# A minibinder against a nuclear transport factor 2 family protein

The target, a nuclear transport factor 2 family protein from Sphingomonadales: MISKHWTIAAALLVALPAAIAAKDSTKPKESAVAQDPNVAVVMEMIAAWDARDGDKIADMFTEDGVLHSMMIAPIKGREAIRPRMKFLVDNASHMKITPRTIAVTGNTVFLERTDSFTFKGHKGSVPVVGVLEIRDGKVAEWREYYDRKELLEAMGVKGDF

The starting binder, 66 residues long: AEAILANPNLTDEHKESVRDLITVLHMDGNWLPGPDDSPERDAFLRKALEELAKVDPAAAAVVAAL

Here is the predicted structure of the unmutated complex.
């Protein structure tokens, strides 16, 4: 019993250093995050944004899904989210979400990224942190933390709305 | 919205303010639902004109006359 903890620790230390073993999923940090099914949902969502597929983006929310930019009221329900998503991507000629840091705990994914786009001819790039709650392989809630004025200016909005 | 932006009584400067308002309304999740003649649409348009008037009162006056 006493050596069980040391045996496990020693096996992990010995087994983890191999560079080619980086393909393995036994590393508790980056490999576990990369193979987490909740992270896979988030990466599929990113791909849908990069493809500017507004219907796919909406369909990846649960029926009761919530999109919440934290400085404004939340948008509740997949079908309420759909027209906003389509407005964004249908008016963009370029979209690229570039992850910086991804972390996961349970069904919650933390995504720090840069959103780059050309929206109605305006080229912009803004940093965003999102927190996504995953349920049944879909996004049940997406909380977005960003500077609203910075985003609107990057999208070409001139007025102080 | 495209009908408003096509109106010849709007200058290019007024049209820019209207485009900005449309973007902001979509980003805030406040874009208009429902049929064209509903009381909800009328209340939404009244509030949208109030927001436009804060930024570009001349554009708001022209749009209100439409």
């Amino acid at each position: 019993m006493i050596s069980k903890h040391w045996t496990i620790a020693a096996a992990l230390l010995v087994a983890l250093p191999a560079a080619i073993a980086a393909k393995d999923s036994t590393k508790p940090k980056e490999s576990a995050v990369a193979q987490d099914p909740n992270v896979a949902v988030v990466m599929e969502m990113i791909a849908a944004w990069d493809a500017r597929d507004g219907d796919k983006i909406a369909d990846m929310f649960t029926e009761d899904g919530v999109l919440h930019s934290m400085m404004i009221a939340p948008i509740k329900g997949r079908e309420a989210i759909r027209p906003r998503m389509k407005f964004l991507v249908d008016n963009a000629s370029h979209m690229k979400i570039t992850p910086r840091t991804i972390a996961v705990t349970g069904n919650t994914v933390f995504l720090e990224r840069t959103d780059s786009f050309t929206f109605k001819g305006h080229k912009g790039s803004v940093p965003v942190v999102g927190v996504l709650e995953i349920r049944d392989g879909k996004v049940a809630e997406w909380r977005e933390y960003y500077d609203r004025k910075e985003l609107l200016e990057a999208m070409g909005v001139k007025g102080d709305f | 919205a495209e009908a408003i932006l096509a109106n010849p009584n709007l200058t290019d400067e007024h049209k820019e303010s209207v485009r900005d308002l449309i973007t902001v309304l979509h980003m805030d999740g406040n874009w208009l639902p429902g049929p064209d003649d509903s009381p909800e649409r009328d209340a939404f348009l009244r509030k949208a004109l109030e927001e436009l008037a804060k930024v570009d009162p001349a554009a708001a006056a022209v749009v209100a006359a439409l």

The target's site combines helical residues, including Arg84, Phe87, Leu88, Arg148, Leu152 and Met155, with Phe119 on a strand. Loops supply Ile72, Lys120 and the tail from Gly156 to Phe161. The binder meets this mix of hydrophobic and basic side chains mainly with its first helix, while its second helix reaches the tail. Every residue numbered above 66 belongs to the target, and all others named here belong to the binder.

All structures and effects on binding come from computation, not from experiment. Each variant is built on and compared with the working design, the best sequence up to that point.

## The first helix and the hydrophobic surface

What happens when the starting binder receives S17K and L21V?

The pair is expected to enhance affinity greatly, and this variant becomes the working design. Ser17 only grazes the target's Phe161, and Lys17 grazes both that ring and Lys158. Val21 rests against Phe161 as leucine does. The ring also gains the binder's Leu52 as a neighbour, while Val55 leaves the tail and Val24 loses contact with Val157. The smaller valine may let the tail settle differently, but neither mutation is tested alone.

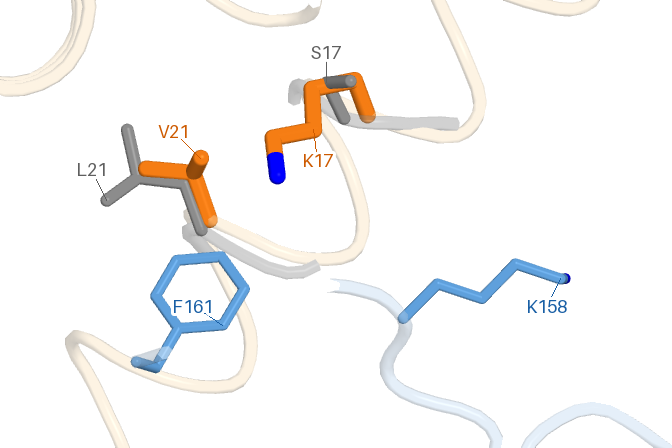
S17K and L21V beside target Lys158 and Phe161, with old side chains in gray, new ones in orange and target residues in blue. Throughout, dashed lines are the polar contacts of just the one model drawn; the description keeps to bonds found in a majority of the models.

How does the complex respond to V21K with T23S?

It is predicted to be strongly destabilized, and neither mutation is kept. In the working design, Val21 touches the target's Phe161, while Thr23 lies against Phe87, Phe119 and Val157 and hydrogen bonds to Lys120. The variant cannot be placed reliably. Adding a charge beside Phe161 and removing threonine's methyl group could each weaken hydrophobic packing.

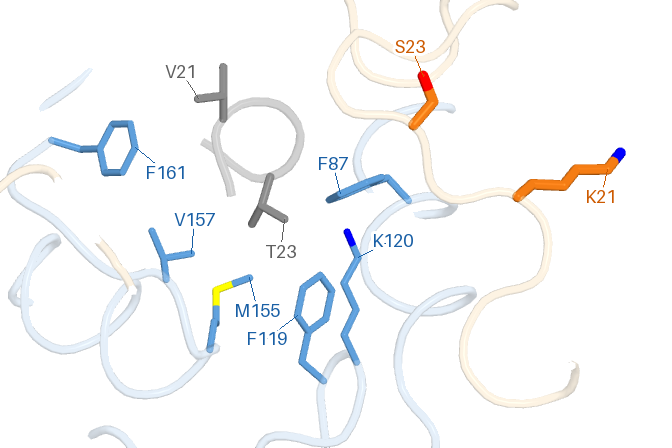
V21K and T23S laid onto the working design's pose, near target Phe87, Phe119, Lys120 and Phe161.

What does T23K do on its own?

This mutation is expected to reduce affinity sharply, so Thr23 stays. No dependable binding geometry emerges. Threonine offers both a methyl group and a hydroxyl in little space, whereas a long lysine probably fits poorly between the target's rings and brings a like charge toward Lys120.

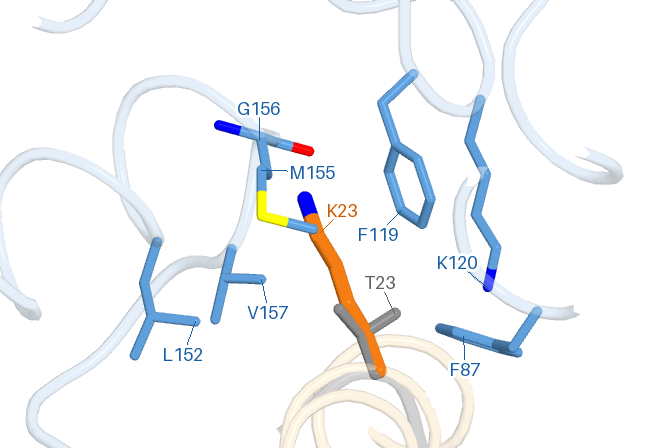
T23K overlaid on the working design's pose, among target Phe87, Phe119, Lys120 and Val157.

What follows from M27G?

A large destabilization is predicted, and Met27 is retained. Its backbone hydrogen bonds to the target's Arg84, and its side chain nestles against Leu88 and Met155. The glycine variant has no trustworthy pose, but glycine lacks a side chain to fill that space and tends to loosen helices, so both effects may contribute.

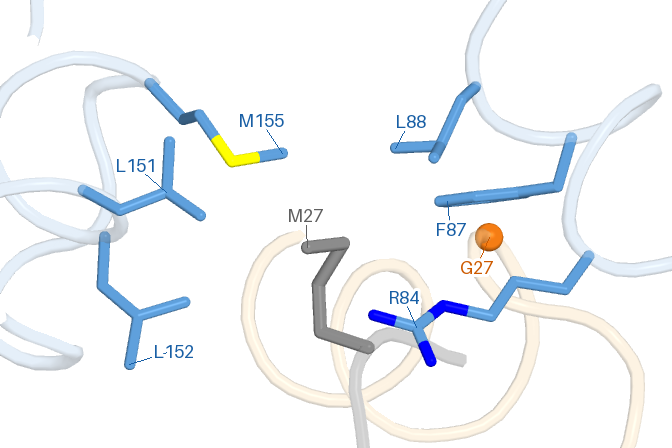
M27G placed on the working design's pose, with target Arg84, Leu88 and Met155.

## Around the target's Lys120 and tail

How do R19E and L52Q act together?

They are predicted to stabilize the complex, and both join the working design. Arg19 hardly reaches the target's Lys120, whereas Glu19 forms a salt bridge with it. Gln52 preserves leucine's contact with Phe161 and adds a hydrogen bond to the backbone of Asp160. The binder's Lys17 also gains a bond to the Lys158 backbone. Better charge pairing and a more firmly held tail are both plausible causes.

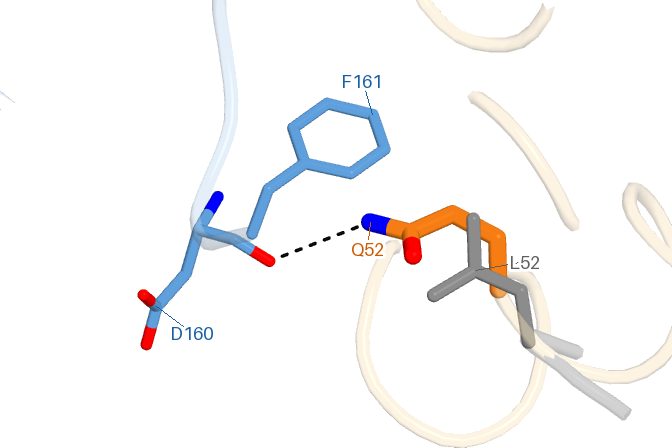
L52Q next to target Asp160 and Phe161.

What is the effect of combining D20S with M27W?

The combination is expected to reduce affinity and is set aside. Ser20 keeps aspartate's contacts with the target's Val157 and Phe161, along with its hydrogen bond to the Lys158 backbone. Trp27 keeps methionine's partners and reaches Leu151 and Tyr146, hydrogen bonding to the latter. These richer contacts do not explain the loss, which could come from either mutation.

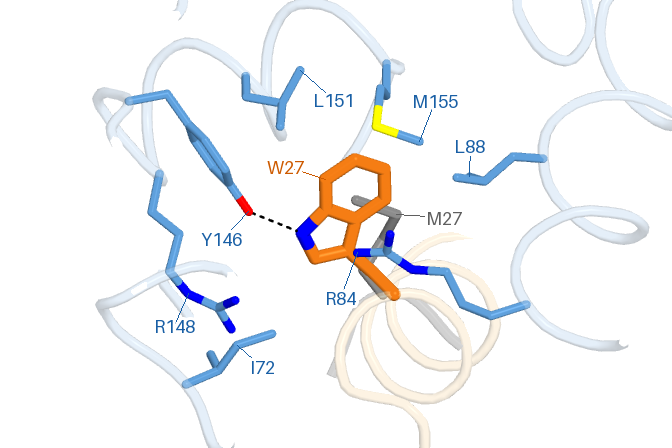
M27W among target Arg84, Leu88, Tyr146, Leu151 and Met155.

How does the binder fare with D20F?

Its expected affinity is greatly reduced, and Asp20 remains. Aspartate sits against the target's Val157 and Phe161 while bonding to the tail's backbone. Phenylalanine is much bulkier and has no polar group, which may make it a poor fit, although the variant yields no reliable structure to confirm this.

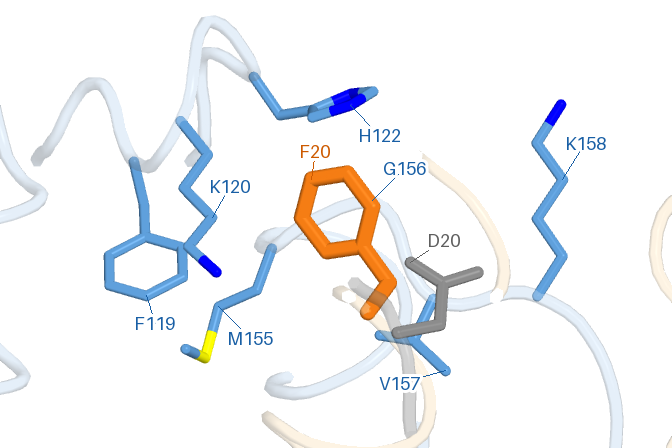
D20F superposed on the working design's pose, with target Phe119, Lys120, Val157 and Lys158.

What comes of K17R?

Predicted affinity is essentially unchanged, so the working design keeps Lys17. Arginine makes the same hydrogen bond to the target's Lys158 backbone and adds contact with Phe161, while the binder's Asp20 loses its own bond to that backbone. The gain and loss may offset each other.

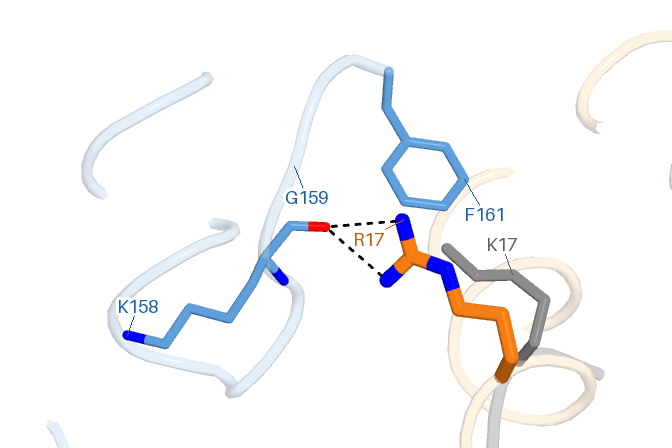
K17R alongside target Lys158, Gly159 and Phe161.

How does D20L affect the complex?

Leucine is predicted to destabilize it severely and is not adopted. With no credible pose, its contacts are unknown. The target's Val157 and Phe161 are hydrophobic, but the tail also presents polar backbone here, which a branched hydrocarbon may cover without satisfying as aspartate does.

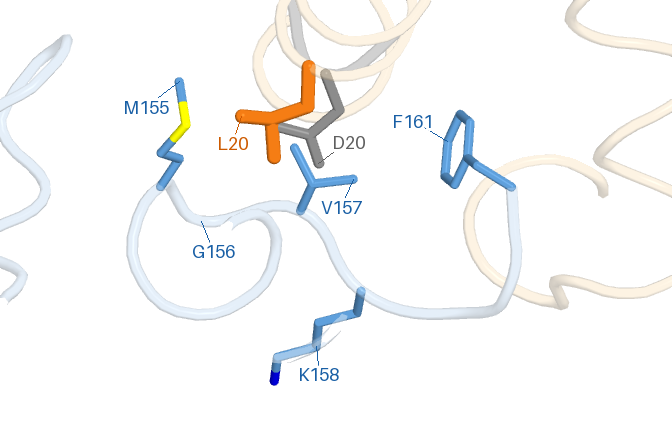
D20L set on the working design's pose, beside target Val157, Lys158 and Phe161.

And if D20L comes with Q52Y?

Again a large reduction in affinity is expected, and both mutations are dropped. The binder has no well-defined placement. Tyrosine replaces the amide that bonds to the target's Asp160 backbone, but D20L is so damaging alone that little can be inferred about Tyr52.

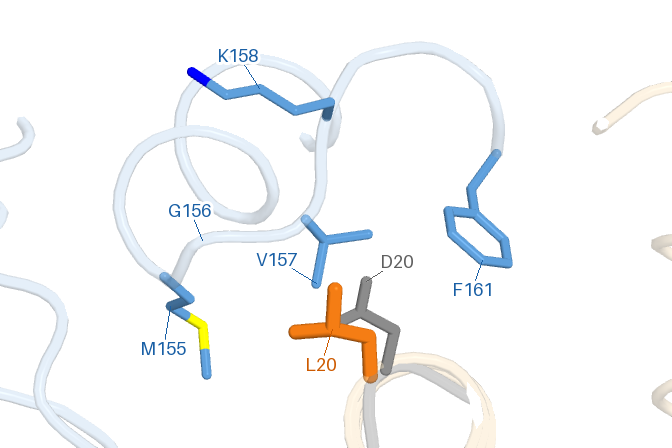
D20L from the double variant, laid onto the working design's pose near target Val157, Lys158 and Phe161.

## The binder's N-terminus and the flanks of the site

What does E2P do near the start of the binder?

It is expected to enhance affinity, and Pro2 enters the working design. Neither glutamate nor proline makes lasting contact with the target from this loop, and elsewhere the binder's Trp31 loses contact with Arg84. The contacts offer no explanation. Proline might help by restricting the backbone near the terminus.

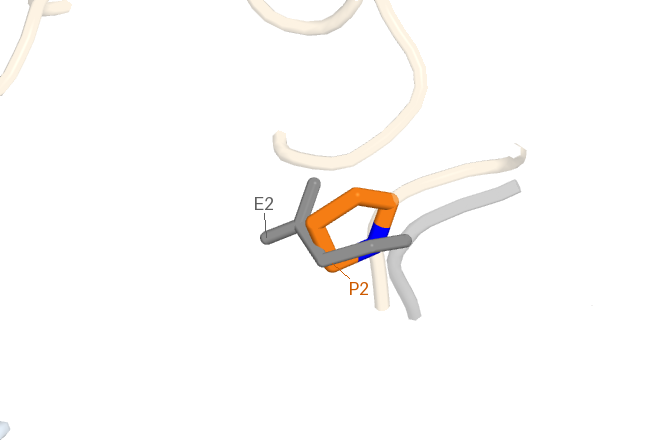
E2P, with no target residue close enough to be drawn.

What happens with D28N?

The complex is predicted to be about as stable as before, and Asp28 stays. Its salt bridge with the target's Arg148 becomes a hydrogen bond from the similarly sized asparagine. This suggests that a polar partner for the arginine suffices, even without a negative charge.

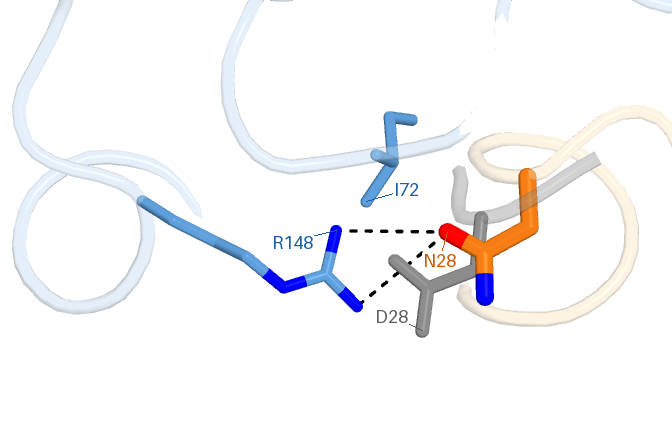
D28N near target Ile72 and Arg148.

How does I22W compare with the working design?

This variant is expected to reduce affinity, so Ile22 is kept. Both side chains lean on the target's Phe87, but with tryptophan the binder's Met27 loses its backbone hydrogen bond to Arg84. The larger ring finds no new partner and may nudge the helix out of position.

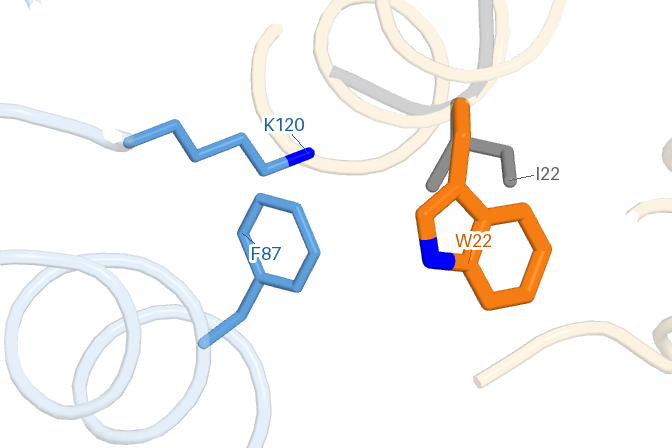
I22W with target Phe87 and Lys120.

## Polar contacts from the two helices

What results from D20T together with T23E?

The pair is predicted to destabilize the complex greatly and is discarded. The pose shifts, leaving Thr20 against the target's Phe161 without aspartate's other contacts. Glu23 forms a salt bridge with Lys120 but lacks threonine's hydrophobic packing. Although Asp28 gains contact with Ile72, Glu19 loses its bridge to Lys120 and Lys17 its bond to the tail. The new charge pair apparently cannot repay these losses.

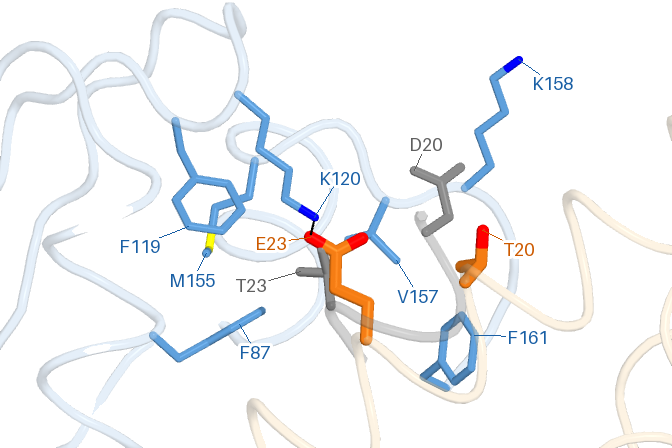
D20T and T23E among target Phe87, Phe119, Lys120, Val157 and Phe161.

What if Q52L restores the starting residue in the second helix?

The reversal is expected to reduce affinity, and Gln52 remains. Leucine still touches the target's Phe161 but cannot hydrogen bond to the Asp160 backbone, and the bond from Lys17 to Lys158 disappears too. This single mutation supports a contribution from glutamine itself, probably through holding the tail's backbone.

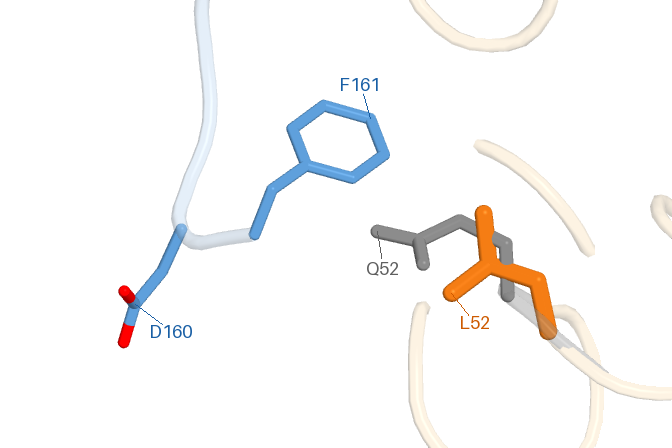
Q52L beside target Asp160 and Phe161.

How do the neighbouring mutations E19D and D20M turn out?

Together they are predicted to destabilize the complex, so neither is carried forward. Asp19 maintains the salt bridge with the target's Lys120. Met20 touches Val157 and Lys158 but gives up Phe161 and the backbone hydrogen bond, and the binder's Glu16 loses its salt bridge to Lys158. A looser hold on the tail is a plausible cause, though E19D may share responsibility.

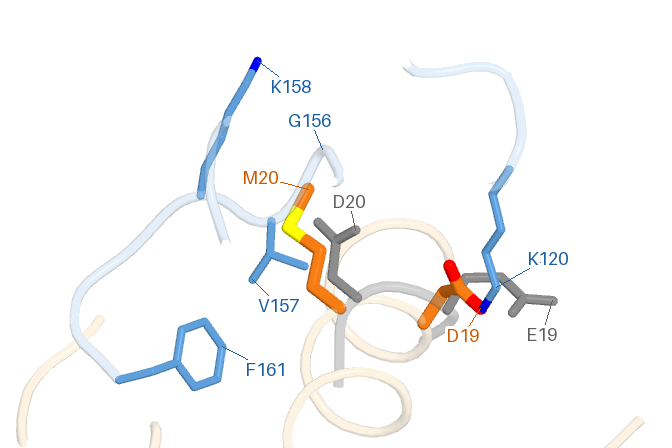
E19D and D20M near target Lys120, Val157, Lys158 and Phe161.

## The first helix and the adjoining loop

What is the effect of W31P, in the loop after the first helix?

Proline is predicted to stabilize the complex and becomes part of the working design. Trp31 has no persistent target contact at this stage, whereas Pro31 rests against Pro83. The binder's Met27 also gains packing against Arg84, and Asp28 against Ile72. A compact, rigid residue may let this end of the helix sit closer.

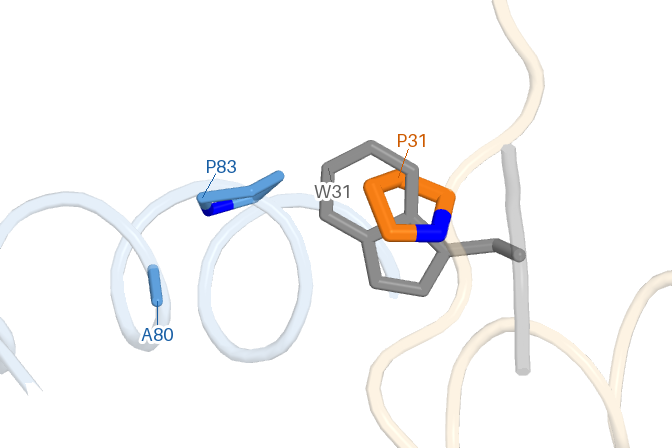
W31P with target Ala80 and Pro83.

What happens when D20Y is paired with I22M?

Expected affinity is reduced steeply, and the working design stands. The binder adopts a different pose, with Tyr20 against the target's Phe119, Lys120 and His122 and hydrogen bonded to the Met155 backbone. Met22 loses isoleucine's contact with Phe87 and finds no steady replacement. Tyrosine may not fit aspartate's place, as D20F also suggests, but the two mutations are not separated here.

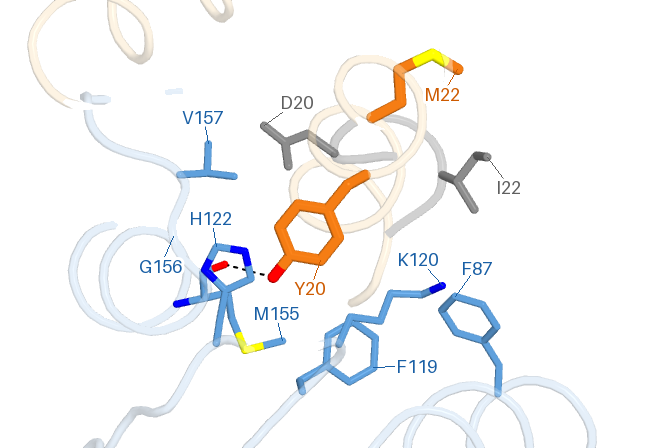
D20Y and I22M with target Phe87, Phe119, Lys120, His122 and Met155.

What does E16I do?

It is expected to reduce affinity, so Glu16 is retained. Glutamate forms a salt bridge with the target's Lys158, whereas isoleucine makes no lasting contact, and Pro31 also parts from Pro83. This edge of the interface seems better served by a complementary charge than by a hydrophobic group.

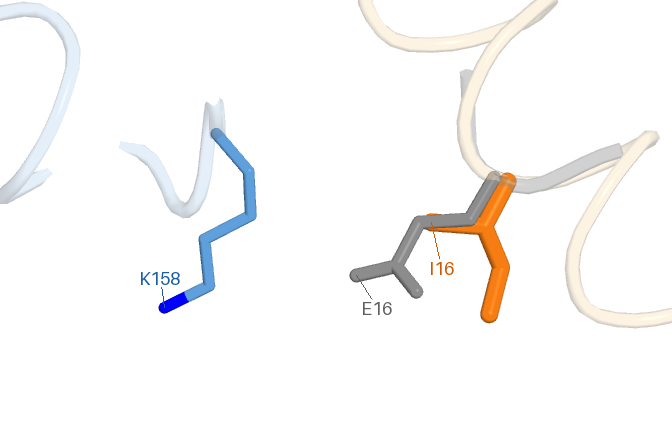
E16I beside target Lys158.

## The whole interface

The best design overall carries E2P, S17K, R19E, L21V, W31P and L52Q, which together are expected to enhance affinity greatly over the start, and its interface is modelled with confidence.

Its sequence: APAILANPNLTDEHKEKVEDVITVLHMDGNPLPGPDDSPERDAFLRKALEEQAKVDPAAAAVVAAL

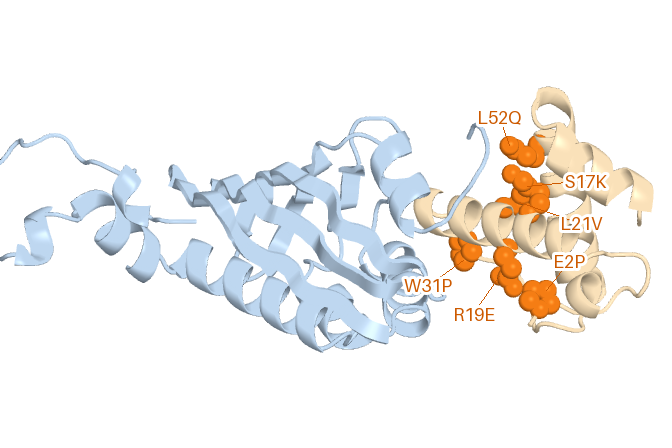
The final complex, with the target in pale blue, the binder in pale orange and side chains that differ from the start as orange spheres.

The predictions favor a helix with moderately sized side chains against the target's hydrophobic surface. The binder's Val21 and Val24 meet Phe161, Ile22 and His26 meet Phe87, and Met27 reaches Leu88 and Met155. Thr23 suits a spot that offers both packing and a hydrogen bond to Lys120. At position 20, every variant lacking aspartate has lower predicted affinity, though several also carry a second mutation.

Around this centre, the predictions favor acidic residues at binder positions 16 and 19 for the target's Lys158 and Lys120, and aspartate or asparagine at 28 for Arg148. Lysine or arginine at 17 and glutamine at 52 supply hydrogen bonds to the tail's backbone, and proline is preferred at loop positions 2 and 31. The predictions argue against large hydrophobic residues at 20, long charged ones at 23, tryptophan at 22, glycine at 27, and swapping the polar groups at 16 or 52 for hydrocarbon.